# Fitting a nanobody to a charged face of a DUF2188 protein

How do you grip a surface made mostly of charged and polar side chains? The site on this DUF2188 domain-containing protein from Bacteroidota mixes lysines and arginines with acids and amides across strands and loops, and a binder has to compensate for the water it strips from each. All structures and effects here are computed, with no binding measurements behind them.

Target: MSLDNYDMYKDGDNWAIKKRGNDKNTKVFKDLNKTEATQQAAALLKEKGNASLKIRKENGQIQEERTYPRSADPKNSPG

Starting nanobody: QVQLVETGGGLVQPGGSLRLSCAASGFTFTQTAMGWARQVPGKGLEWVSYIISPSTKFYQDSVKGRFTISRDNAKSTVYLQMNSLKPEDTAVYYCATEGKTSTGDNGFASWGQGTQVTVSS

This is the structural model for those sequences.
């Protein structure tokens, strides 16, 4: 199972995330600092599952990478 | 195997232009951020530009407004258009794939043999 790869980067005055392979942003985080935007991006990707996020500095260099693997729920799905 | 082959280097006068090309193979190009780095004589290796998607690009300050990175996903090729060249741009230019380190210096994983750019009168 492959991960969907995302980048978080500074897009003008706002932080944004974009899925690799797409040229349009998945989400733009208006009026948030990097920490706040990262928390919101994490929430989105945790809900989606099976995602990685490269968090970039304002100059584009990678600062950090996080993985949001879709895990079985705590009880393992019955189905 | 990852292969990166740079072309387009040469000798040019100050104020001139060159276009570097990088033919890539051996990996999923559209899923890979690409970039250019250069080895400047008497200095270390420094990043020049990154490109994540056709519209998401980054440049080091000394080249902003003069250099343009682009990619052609159909041809698995990265370009660096270098305008208004200065003697300090003289370097071996390397095309590179982005690394996966969270704090990597320059952040590149694989690169080619490089192409020499010399800006001199």
């Amino acid at each position: 199972m492959s991960l969907d790869n995302y980048d978080m980067y500074k897009d003008g005055d706002n932080w944004a995330i974009k899925k690799r392979g797409n040229d349009k942003n998945t989400k733009v985080f208006k009026d948030l600092n990097k920490t706040e935007a990262t928390q919101q991006a994490a929430a989105l990707l945790k809900e989606k599952g099976n995602a990685s996020l490269k968090i970039r500095k304002e100059n584009g260099q990678i600062q950090e990478e996080r993985t949001y693997p879709r895990s079985a729920d705590p009880k393992n799905s019955p189905g | 195997q990852v292969q990166l082959v740079e072309t387009g280097g040469g000798l040019v006068q100050p104020g001139g232009s060159l276009r570097l090309s990088c033919a890539a193979s051996g990996f999923t190009f559209t899923q890979t951020a690409m970039g250019w780095a250069r080895q400047v004589p008497g200095k270390g290796l420094e990043w020049v530009s990154y490109i994540i998607s056709p519209s998401t690009k980054f440049y080091q300050d000394s080249v902003k407004g003069r250099f343009t990175i682009s990619r052609d996903n159909a041809k698995s090729t990265v370009y660096l258009q270098m305008n208004s060249l200065k003697p300090e741009d003289t370097a071996v230019y390397y095309c590179a794939t982005e690394g996966k380190t969270s704090t990597g210096d320059n952040g590149f994983a694989s690169w080619g043999q490089g192409t020499q750019v010399t800006v001199s009168s």

Numbering is sequential along each chain rather than by an antibody scheme. Each step edits the running best and is compared with it.

## Step 1: I52A and K100V

I52 in CDR2 rests against target D7 and R56, while K100 in CDR3 grazes target E65. Scoring the pair suggests much poorer binding, so neither is kept. V100 packs against E65, but A52 hardly reaches D7, and binder S53 loses its hydrogen bonds. Lost bulk at 52 is a plausible cause, though the edits aren't separated.

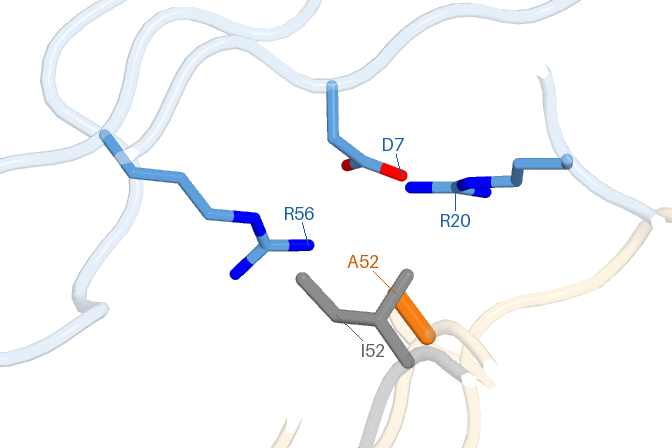
I52A beside target D7, R20 and R56, with the old side chain gray, the new one orange and target residues blue. These views use one predicted model apiece and draw its polar contacts as dashes; the description keeps to bonds found in a majority of the models.

## Step 2: P54R and E98W

P54 in CDR2 touches target D23. E98 in CDR3 forms salt bridges with target R20 and R56 and contacts I62. Per the model, these edits probably impair recognition severely, and both are dropped. No reliable pose emerges, perhaps because tryptophan cannot balance the arginines' charge.

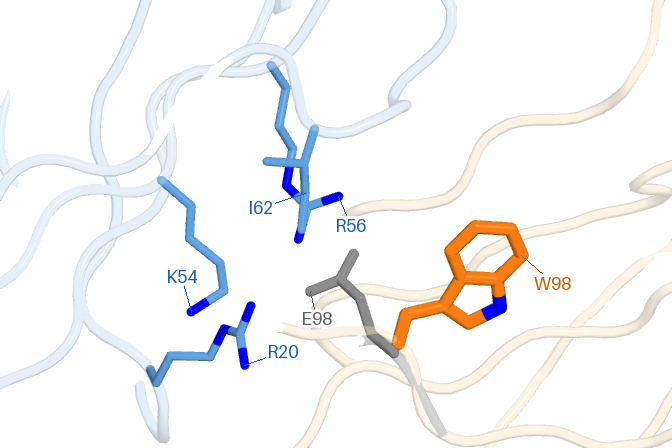
E98W laid onto the earlier pose, with target R20, K54, R56 and I62.

## Step 3: Q31E and S53H

Q31 in CDR1 packs and hydrogen-bonds with target R20, and S53 in CDR2 bonds to target K18 and D23. Here's what the pair does: it sharply lowers predicted affinity, so it is discarded. E31 holds R20 only through its own backbone, while H53 lies against K18 and R20 and bonds to the backbone of target N22. Lost polar contacts at either position could be responsible.

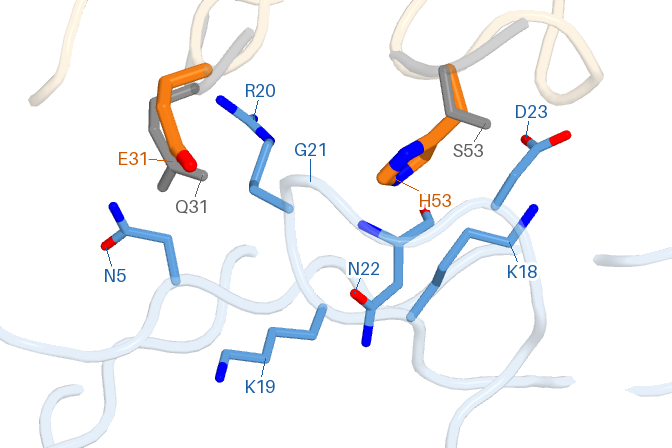
S53H and Q31E near target N5, K18, R20, N22 and D23.

## Step 4: S102P

S102 in CDR3 has no consistent target contact. Scoring S102P suggests essentially unchanged binding, and serine stays. Proline makes no consistent contact either, which may explain the tolerance, although binder N106 now leans on target Q61.

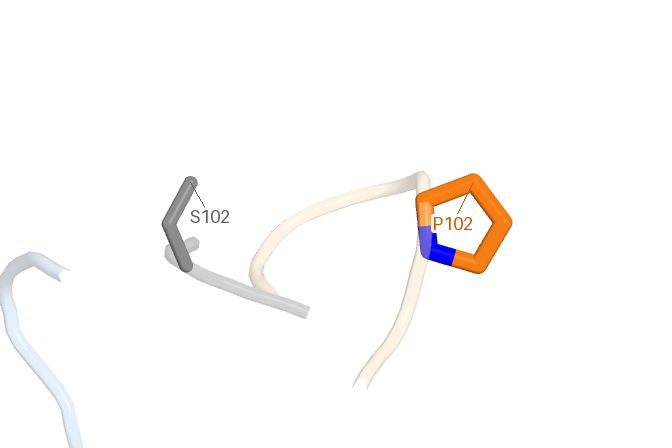
S102P with the old binder laid onto the new pose and no target residue near enough to draw.

## Step 5: I52E and S53K

Binder I52 covers target D7 and R56, and S53 bonds to target K18 and D23. Per the model, charging both positions probably damages recognition badly, so the running best stands. The variant has no dependable pose. Repulsion between E52 and target D7, or K53 and target K18, is possible.

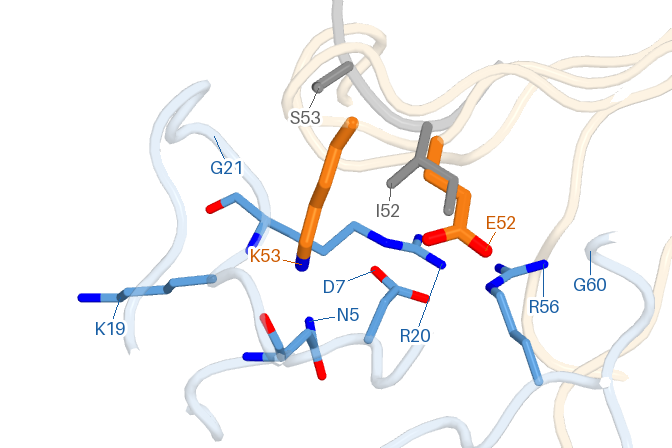
I52E and S53K laid onto the earlier pose, near target D7, K19, R20 and R56.

## Step 6: A33D

A33 in CDR1 just brushes target R20 and R56. This edit lowers predicted affinity steeply and is dropped. The complex cannot be placed with confidence, so there are no contacts to explain the loss.

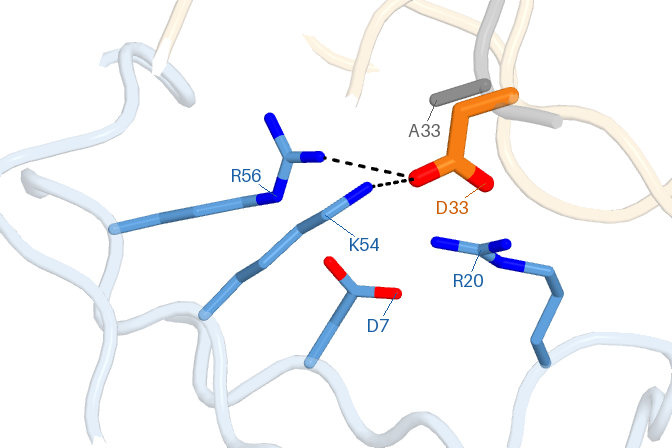
A33D among target D7, R20, K54 and R56.

## Step 7: S53N and N106F

Binder S53 bonds to target K18 and D23, while N106 in CDR3 only skims target Q61. Scoring these edits suggests better binding, and both enter the running best.

N53 lies against K18 and hydrogen-bonds to the backbone of target K19 and N22. F106 settles on target K54, I62 and E65. Binder Q31 also gains a bond to target N5, and I52 now reaches target R20. The ring plausibly covers I62 and the carbon stems of its charged neighbours, while the amide suits exposed backbone. This step cannot divide the credit.

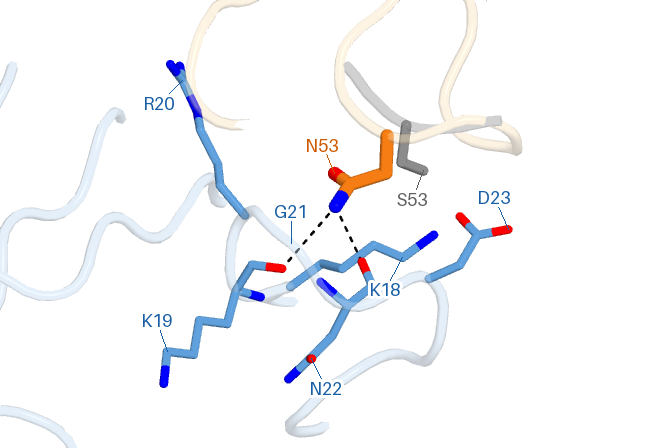
S53N beside the target stretch from K18 to D23.

## Step 8: A33D on the updated binder

Binder A33 still sits at the edge of target R20 and R56. Per the model, aspartate probably impairs recognition heavily here too, and alanine stays. D33 does form salt bridges with both arginines, but it also lands near target D7, and binder Q31 and I52 lose contacts. Crowding another acid near target D7 and binder E98 may cost more than the bridges repay.

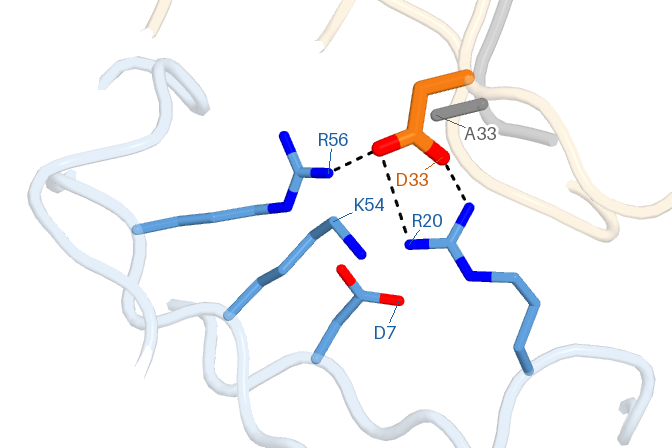
A33D in the updated binder, with target D7, R20, K54 and R56.

## Step 9: T30I and S55N

T30 in CDR1 lightly touches target R20 and G21, and S55 in CDR2 hydrogen-bonds to target K18 and D23. Together the edits lower predicted affinity and are set aside. I30 packs against G21, while N55 keeps K18 but bonds to D23 only at its backbone. Binder P54 loses D23, and Q31 loses its bond to the R20 backbone, so a looser hold on this target loop may be the problem.

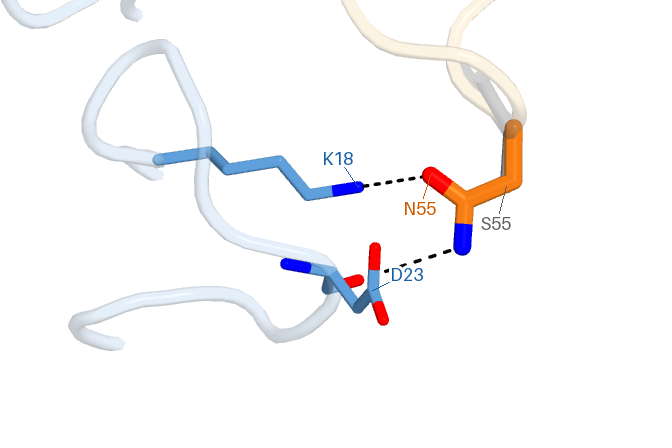
S55N with target K18 and D23.

## Step 10: F106T

Binder F106 spans target K54, I62 and E65. Scoring F106T suggests poorer binding, so phenylalanine stays. T106 still touches I62 and adds a hydrogen bond to E65, while binder Y50 loses target Q61. Broad coverage seems worth more here than an exposed hydrogen bond, which competes with water.

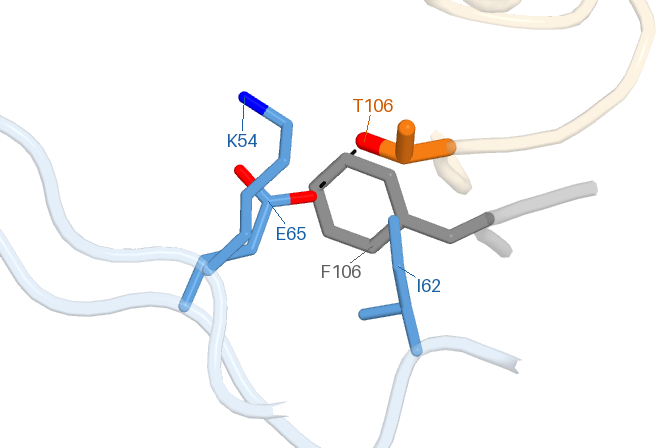
F106T with target K54, I62 and E65.

## Step 11: I52L

Binder I52 now nestles against target D7, R20 and R56. Per the model, I52L probably weakens recognition greatly, and it is rejected. Leucine keeps D7 and R56 but misses R20, and binder N53 loses its bond to the target K19 backbone. The two side chains are isomers, so the position of the branch likely matters.

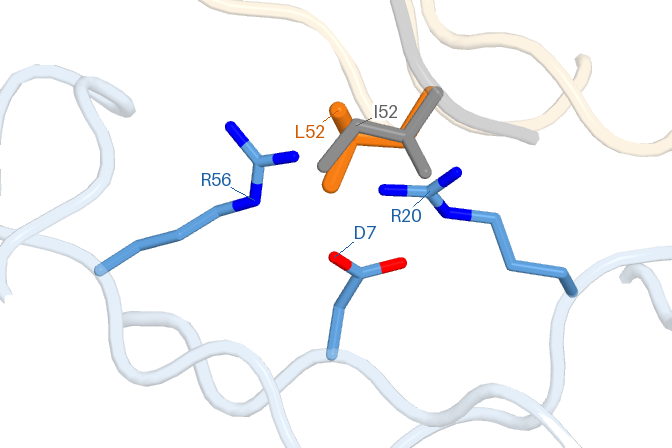
I52L with target D7, R20 and R56.

## Step 12: Y50K

Y50 in CDR2 leans on target Q61. Here's what Y50K does: it raises predicted affinity, and it joins the running best. K50 hydrogen-bonds to Q61, and a flexible donor may suit that amide better than a ring does. It also sits near the positive target R56, so the contacts only partly explain the gain.

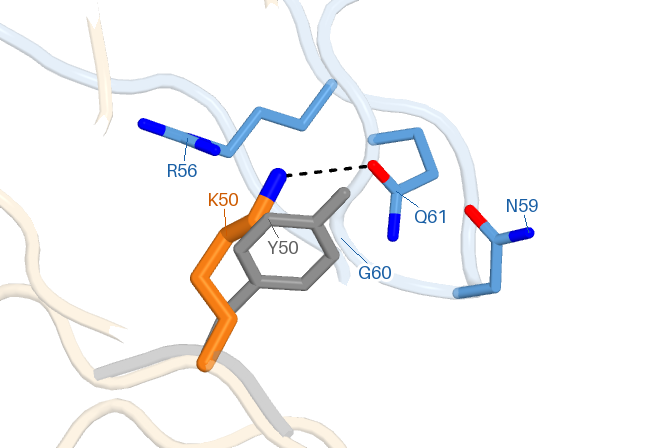
Y50K with target R56, N59, G60 and Q61.

## Step 13: I52L alongside K50

Binder I52 still touches target D7, R20 and R56. Scoring I52L in this background again suggests much poorer binding, so isoleucine remains. L52 misses R20, binder Q31 loses part of its hold on that arginine, and N53 comes off target K18. The repeat supports a shape requirement at 52.

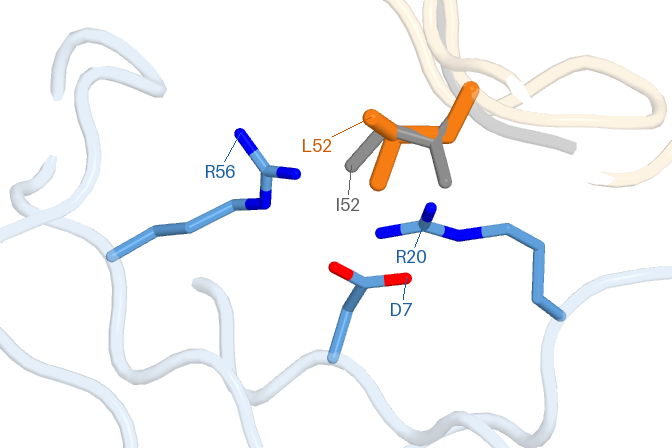
I52L in the K50 binder, with target D7, R20 and R56.

## Step 14: T56D and F106L

T56 in CDR2 touches target Y9 and bonds to target K18, while binder F106 covers target K54, I62 and E65. Per the model, the pair probably impairs recognition and is not kept. D56 gains a salt bridge to K18 and a hydrogen bond to Y9, but L106 makes no lasting contact, and binder N53 trades its backbone partners for target G21. Uncovering the I62 patch would fit step 10, though D56 may contribute.

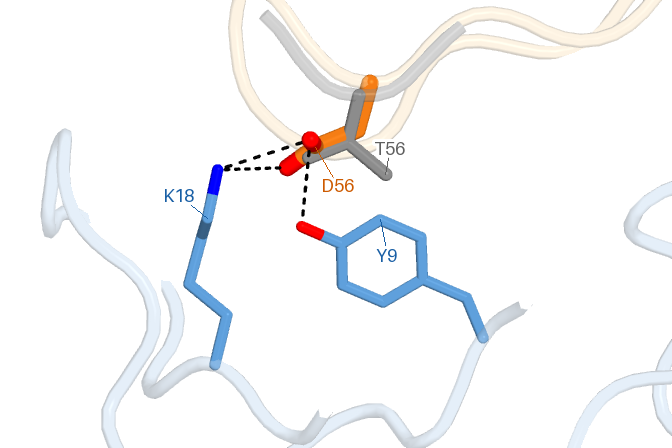
T56D with target Y9 and K18.

## Step 15: T32D and I52Y

T32 in CDR1 grazes target R20, and binder I52 fits against target D7, R20 and R56. These edits cut predicted affinity sharply, and both are dropped. No trustworthy pose results. Tyrosine may be too large for the space, but the added acid could also matter.

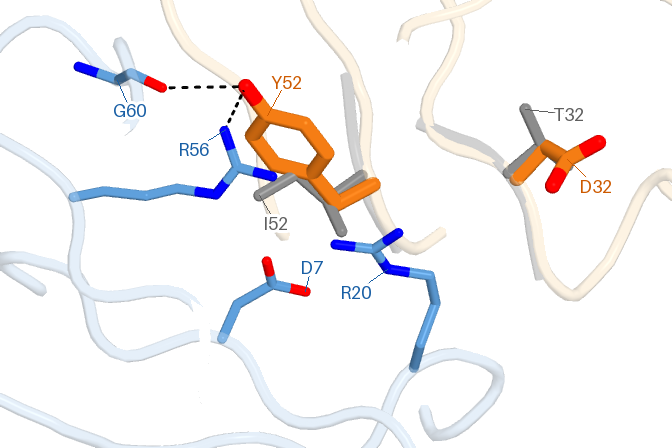
I52Y and T32D with target D7, R20, R56 and G60.

## Step 16: N53Y and F58K

Binder N53 touches target K18 and bonds to the K19 and N22 backbone. F58 in CDR2 lies on target Y9, N59 and G60. Scoring the pair suggests far poorer binding, so the running best holds. The binding geometry is uncertain, and losing either the amide's bonds or the ring's packing could account for the drop.

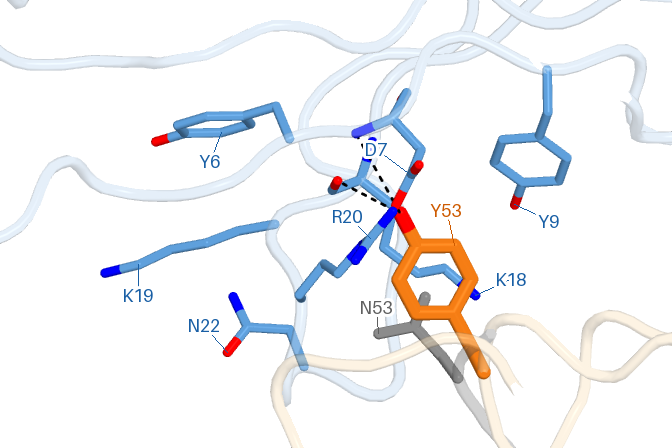
N53Y near target D7, Y9, K18, K19, R20 and N22.

## The resulting design

The overall best is the step 12 design, carrying Y50K, S53N and N106F. It is predicted to bind far better than the start, with a confidently modelled interface.

Final nanobody: QVQLVETGGGLVQPGGSLRLSCAASGFTFTQTAMGWARQVPGKGLEWVSKIINPSTKFYQDSVKGRFTISRDNAKSTVYLQMNSLKPEDTAVYYCATEGKTSTGDFGFASWGQGTQVTVSS

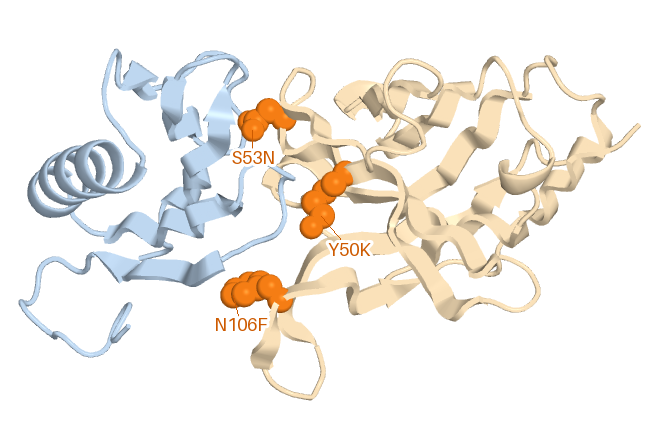
The final complex, with the target pale blue, the binder pale orange and side chains that differ from the start as orange spheres.

## What this target wants

At the centre, the predictions favor isoleucine at binder position 52, fitted against target D7, R20 and R56. Beside it, keep position 33 small and neutral, and retain E98 to pair with the arginines. They also favor a broad aromatic at 106 over target I62, and lysine over tyrosine at 50, facing target Q61.

Along the target's K18 to D23 stretch, the favored design uses neutral hydrogen-bonding residues: Q31, N53, S55 and T56. Binder F58 covers target Y9. These positions and E98 are only edited in pairs, so their individual requirements are less certain.

The predictions argue against reshaping 52, putting aspartate at 33 or shrinking 106, and every pair with histidine, lysine or tyrosine at 53 fares badly. On this charged face, a new salt bridge does not by itself improve predicted binding, so check which existing contacts it costs.